# A helical minibinder against a response regulatory domain

The target is a response regulatory domain-containing protein: MTATGLSGRSVFLVEDEVMIRMMVADMLEELGYRVAAEAGDINEAMRLAQSTEFDLAILDVNVNGKVISPVADVIMAKGCPFIFATGYGSSGLPEQYRDRPALQKPFQLDALSRTIEAALRGG

The starting design is a 63-residue minibinder: QRPSRARQIATYAADYIQRAKKNGGTSRSVRRFFRYFRRFFRRFPDDPEATREMRDLFRDFMQ

Structures here are predicted, and every effect on binding is a computational judgment of the modelled interface, not a measurement. Target residues are always labelled as such; all others are the binder's.

The binder lays helices 1 and 2 across a methionine-rich target helix. Y12 sits centrally, against target I20, M23, V24, M27, P106 and F107, while Y36, R39 and F40 cover target M19, M22 and M23. Arginines pair with the surrounding acids: R5 with target E15 and D16, R43 with target E17, R32 and R35 with target D26, and R19 with target E30. This is the first working design, the best so far, against which edits are compared.

## The acidic rim

In step 1, T11M+R35H+R43M is predicted to lower affinity sharply. M11 still touches target P106, but H35 and M43 keep only their packing, losing the salt bridges to target D26 and E17. The missing positive charges are the likely cost.

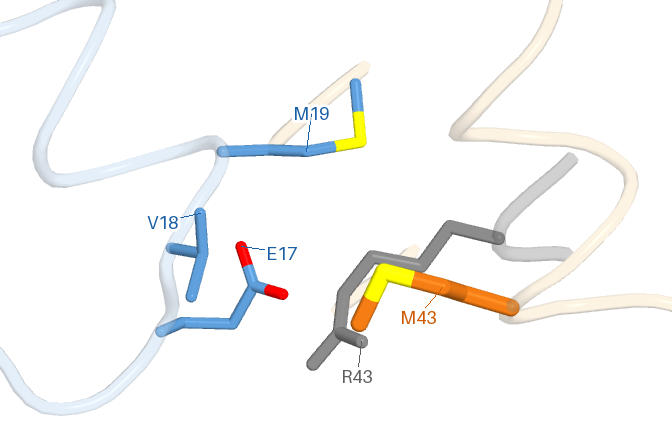
R43M beside target E17, V18 and M19, with the old side chain gray, the new one orange and target residues blue. In every panel, a dashed line is a polar contact in that particular model; the text counts only contacts that most of the models share.

In step 2, R19T+R35Q+F44T falls far short of the working design in predicted binding. The model cannot place it reliably. The replaced arginines paired with target E30 and D26, which neutral side chains cannot do; F44, in a loop, only grazed target E17.

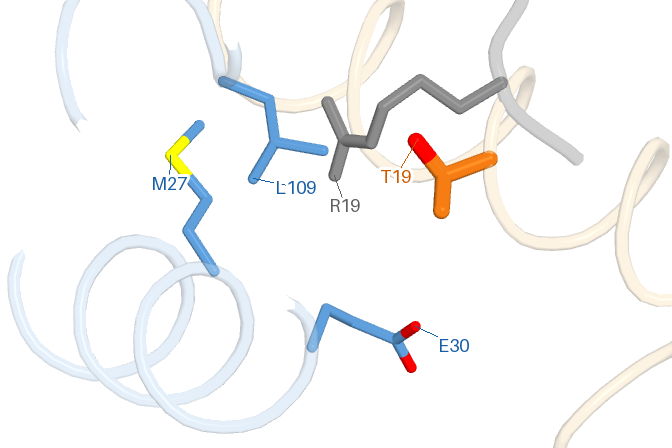
R19T near target M27, E30 and L109.

In step 3, R5I+T11E+R32D is computed to be highly detrimental, again without a dependable pose. Isoleucine cannot pair with target E15 and D16, and D32 would put an acid opposite target D26.

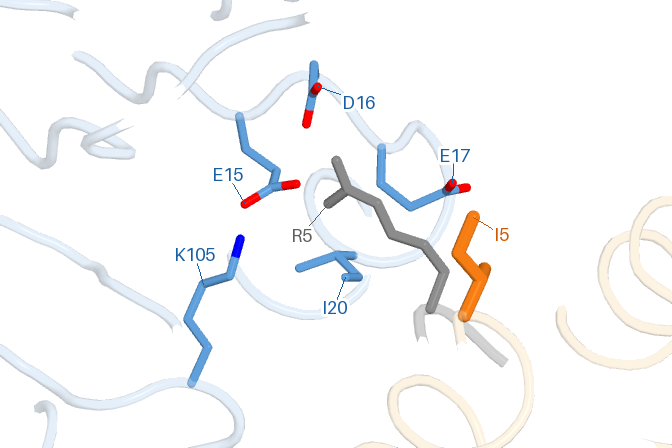
R5I, laid onto the earlier design's pose, near target E15, D16, E17 and K105.

In step 4, Y12H+R19F+R35E greatly weakens the modelled association, leaving the binding mode uncertain. It shrinks the central aromatic ring, removes the partner of target E30 and reverses the charge facing target D26. Any of these could be responsible.

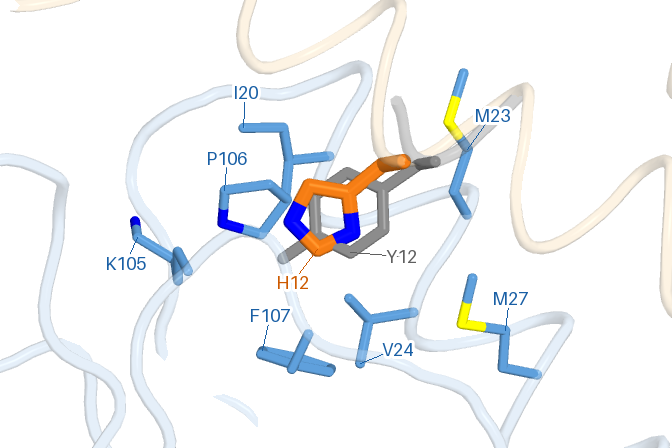
Y12H among target I20, M23, V24, M27, P106 and F107.

## Helix 1 and the methionine patch

In step 5, R5K+F40V+R43M strongly disfavors predicted binding. K5 retains the bridges to target E15 and D16, and V40 still meets target M19. M43, however, loses target E17 and M19, while R32 and R35 lose packing. The damage seems to lie mainly along helix 2.

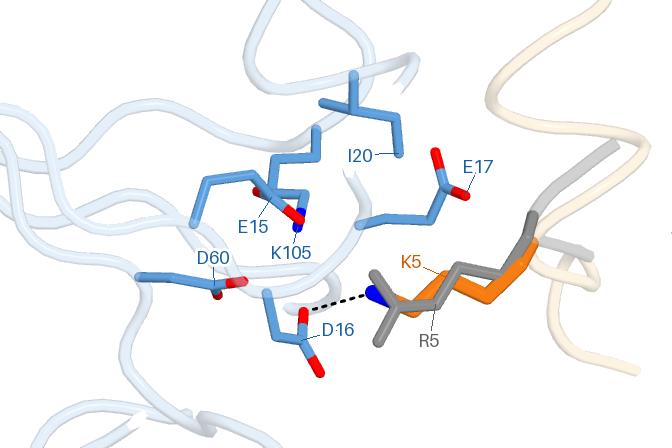
R5K near target E15, D16, D60 and K105.

When step 6 introduces Q8V+Y12N+Y36F+R39M, predicted binding declines steeply. N12 reaches only target M23 and P106, and V8 hardly meets target I20. F36 lacks the hydroxyl that bonded to target D26, and R35 loses its bridge there too. M39 stays on target M19. A poorly filled centre and a neglected acid probably both matter.

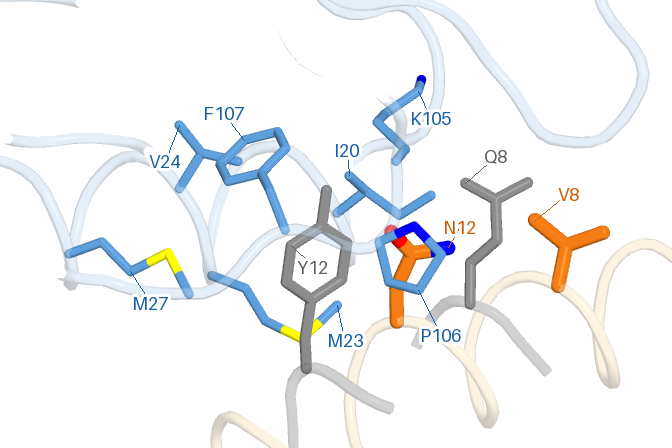
Y12N and Q8V near target I20, M23, M27 and P106.

In step 7, A13W+R19Y+R32K+R43I is predicted to lower affinity substantially, and no trustworthy pose emerges. The arginines serving target E30 and E17 are gone, and tryptophan may be too bulky where alanine just brushed target M23.

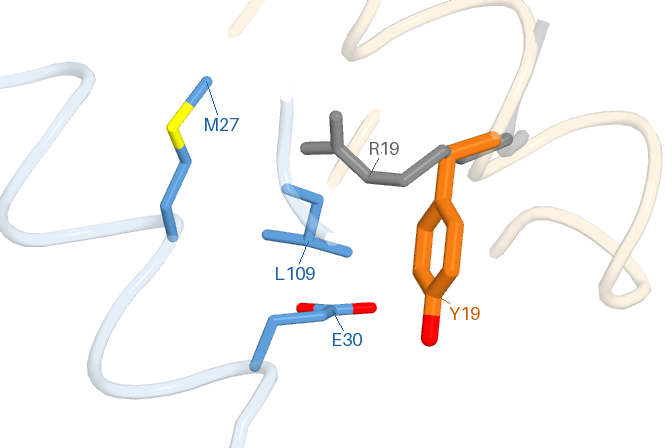
R19Y near target M27, E30 and L109.

In step 8, R2H+D15N+R32E badly underperforms the working design in the model. H2 stays on target Y88, and N15 trades a hydrogen bond to the target L109 backbone for one to target Q108. E32 leaves target D26, which also loses its polar links to R35 and Y36. Charge repulsion may be unsettling that whole cluster.

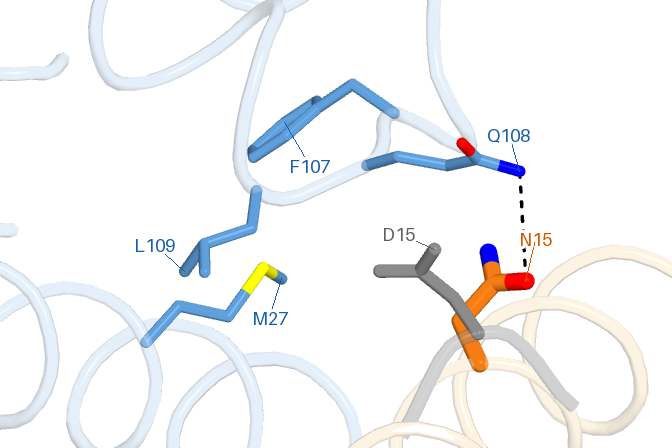
D15N beside target F107, Q108 and L109.

In step 9, I9A+D15Q+R39V is predicted to be beneficial and becomes the working design. A9 keeps target M19 but gives up target E17 and I20; Q15 keeps target Q108 without the old backbone bond. V39 now covers target M22 as well as M19, and F44 settles onto target E17 and M19, although Y12 loses target I20 and V24. Smaller side chains may let helix 2 seat better, but no edit is tested alone.

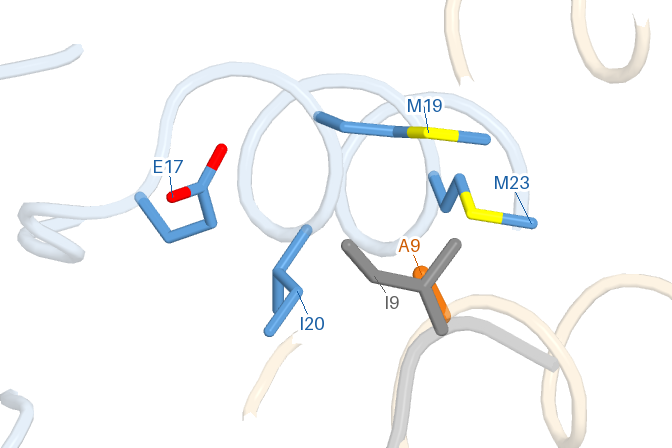
I9A facing target E17, M19, I20 and M23.

In step 10, S4L+R5K+A13V+F58Y strengthens the predicted association, and these edits are carried forward. R5 had by now been bridging only target D16; K5 also reaches target E15 and D60. V13 packs against target M23, L4 grazes target Y88, and Y58 lies away from the interface. These gains apparently outweigh losses that include R32's bridge to target D26. R5K also appeared in step 5, so it is no guarantee by itself.

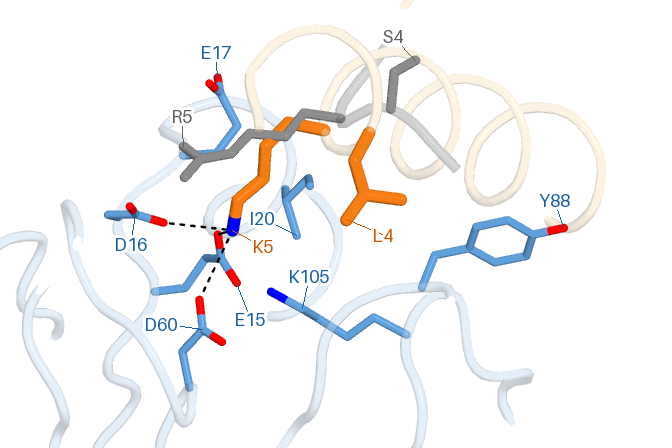
R5K and S4L near target E15, D16, D60 and Y88.

In step 11, P3A+A10I+T26S favors binding in the prediction and joins the working design. None of these residues touches the target consistently, though R32 regains its bridge to target D26 and R35 its packing on target M22. Any benefit is presumably indirect, perhaps through the binder's own fold.

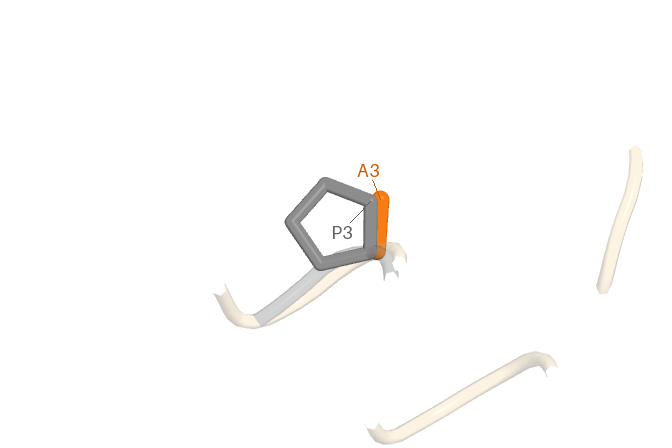
P3A, with no target residue close enough to draw.

## The hydrophobic centre and target E30

When step 12 introduces Y12I+Q15K+R19V, predicted binding drops markedly. I12 holds target M23 and P106 but misses target I20, M27 and F107, suggesting that hydrophobicity without reach is insufficient. V19 loses target E30 and L109, while K15 stays on target Q108.

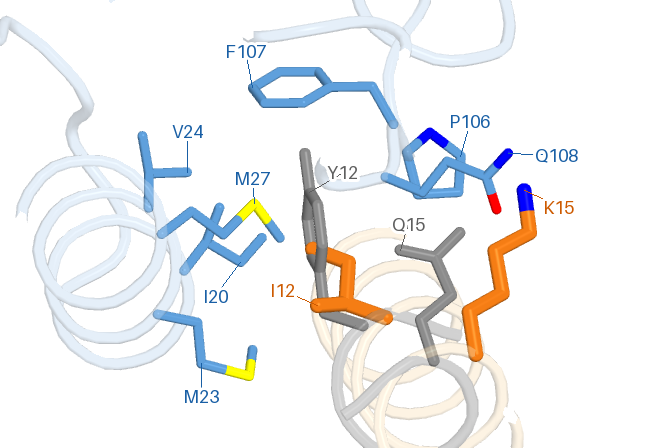
Y12I and Q15K near target M23, M27, P106, F107 and Q108.

In step 13, Q15S+R19D+R35E+F40L is computed to lower affinity severely. D19 puts a negative charge near target E30, E35 abandons target M22 and D26, and R32 loses a bridge it had formed to target E30. S15 barely reaches target Q108; L40 keeps target M19. The charge reversals are the likeliest cause.

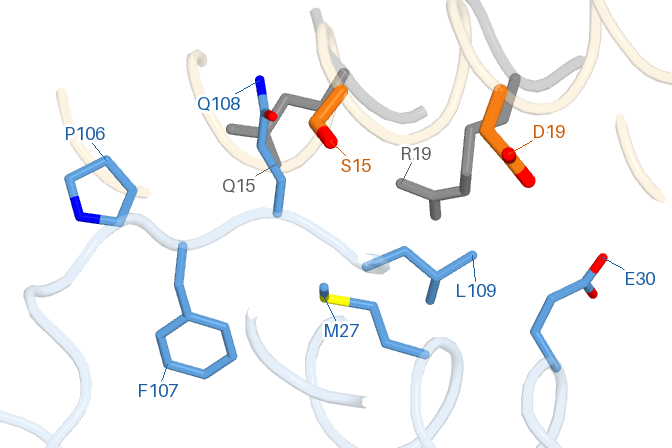
R19D and Q15S near target E30, Q108 and L109.

In step 14, R19P+R32F+F40L trails the working design by a wide margin in predicted binding, with no reliable placement. Both arginines pairing with target E30 disappear, and proline may also distort helix 1.

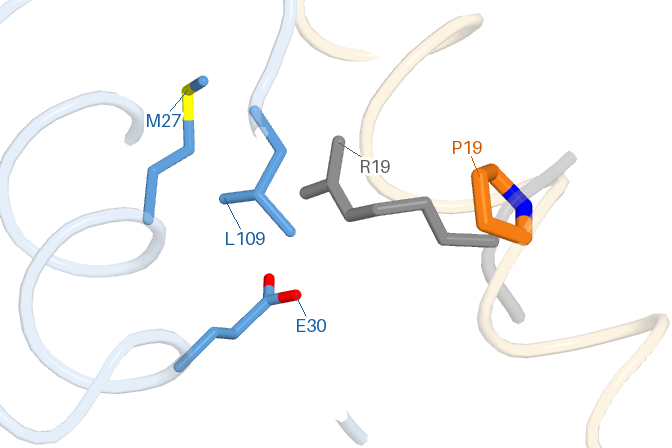
R19P, laid onto the earlier design's pose, near target M27, E30 and L109.

In step 15, Y12T+R19N+R35E+Y36W is predicted to be very detrimental. T12 touches only target M23, and N19 and E35 lose their hold entirely. W36 keeps a hydrogen bond to target D26 and adds target M19, evidently too little to compensate.

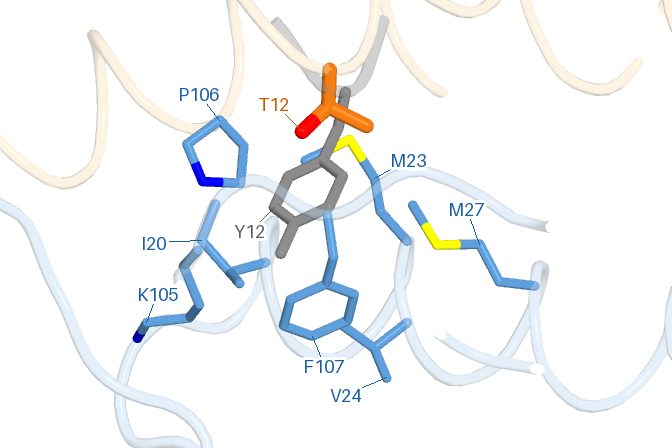
Y12T among target I20, M23, M27, P106 and F107.

## The flanks and faces of helices 1 and 2

In step 16, I17V+S29G+V30K leaves the modelled association essentially unaltered, and the working design stays. These positions make no lasting target contact before or after, which fits their tolerance.

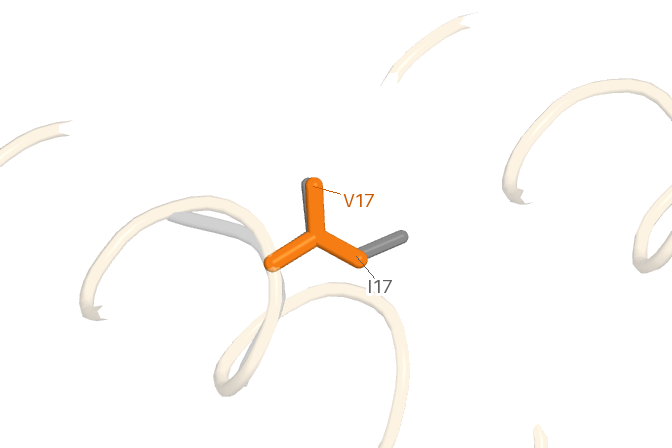
I17V, with no target residue close enough to draw.

In step 17, R7H+V13L+R35Q disfavors predicted binding, though less drastically than the earlier losses. H7 is off the interface, and L13 still packs on target M23. Q35 loses the bridge to target D26 and only skims target M22, making it the main suspect.

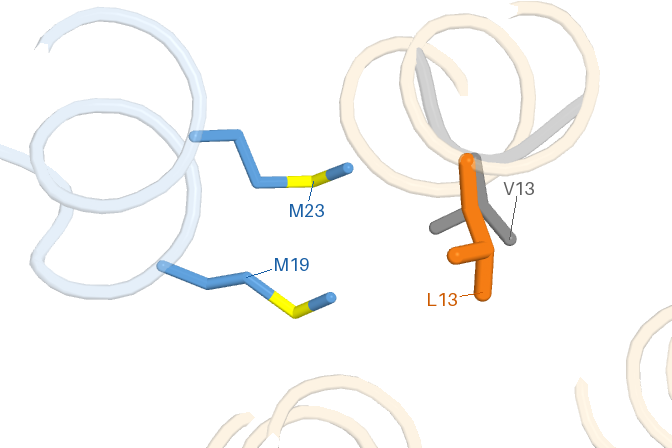
V13L beside target M19 and M23.

When step 18 introduces Y12H+R19P+Y36Q, predicted binding deteriorates greatly and the pose becomes uncertain. Both tyrosines covering target M23 are replaced by smaller, more polar residues, and proline again displaces the R19 salt bridge.

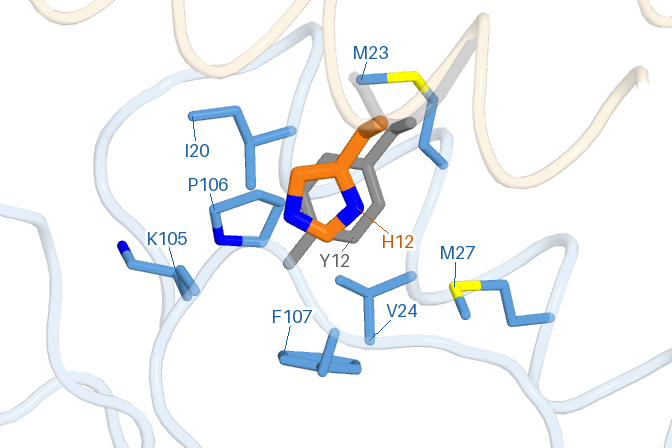
Y12H among target I20, M23, M27, P106 and F107.

In step 19, L4R+Y16F+R32T is predicted to preserve affinity, and is not adopted. R4 only grazes target Y88, and F16 gives up marginal contacts. T32 loses the bridges to target D26 and E30 at little apparent cost, perhaps because R35 and R19 remain to serve those acids.

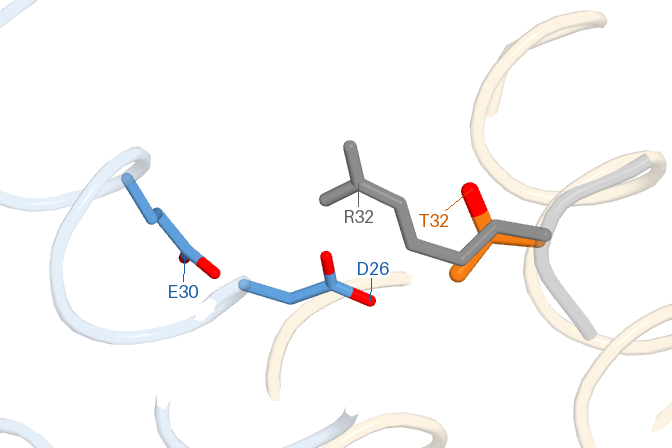
R32T near target D26 and E30.

## The whole interface

The best design combines the edits of steps 9, 10 and 11. It has a confidently modelled interface and is predicted to bind far better than the start: QRALKARQAITYVAQYIQRAKKNGGSSRSVRRFFRYFRVFFRRFPDDPEATREMRDLYRDFMQ

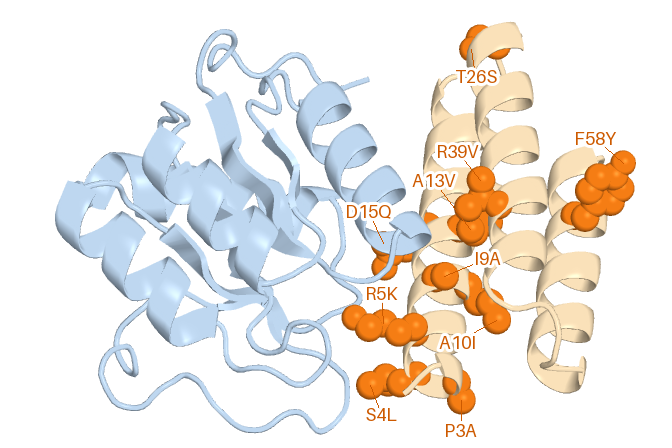
The final complex, with the target pale blue, the binder pale orange and side chains that differ from the start as orange spheres.

The predictions favor a well-filled hydrophobic centre ringed by positive charge, though edits always came in groups, so individual roles are inferred. The centre suits tyrosine at 12, spanning target I20, M23, M27, P106 and F107, and tyrosine at 36, covering target M22 and M23 while hydrogen-bonding to target D26. Compact A9, V13 and V39, together with F40, fit around the target's methionines.

At the rim, the favored pattern is lysine at 5 for target E15, D16 and D60, and arginines at 19, 35 and 43 for target E30, D26 and E17. Every variant replacing one of those arginines fares worse in the model, whereas position 32 can tolerate threonine.

The predictions argue against acids at 19, 32 or 35, smaller side chains at 12, and proline within helix 1 at 19. Positions away from the target offer more freedom and may help indirectly.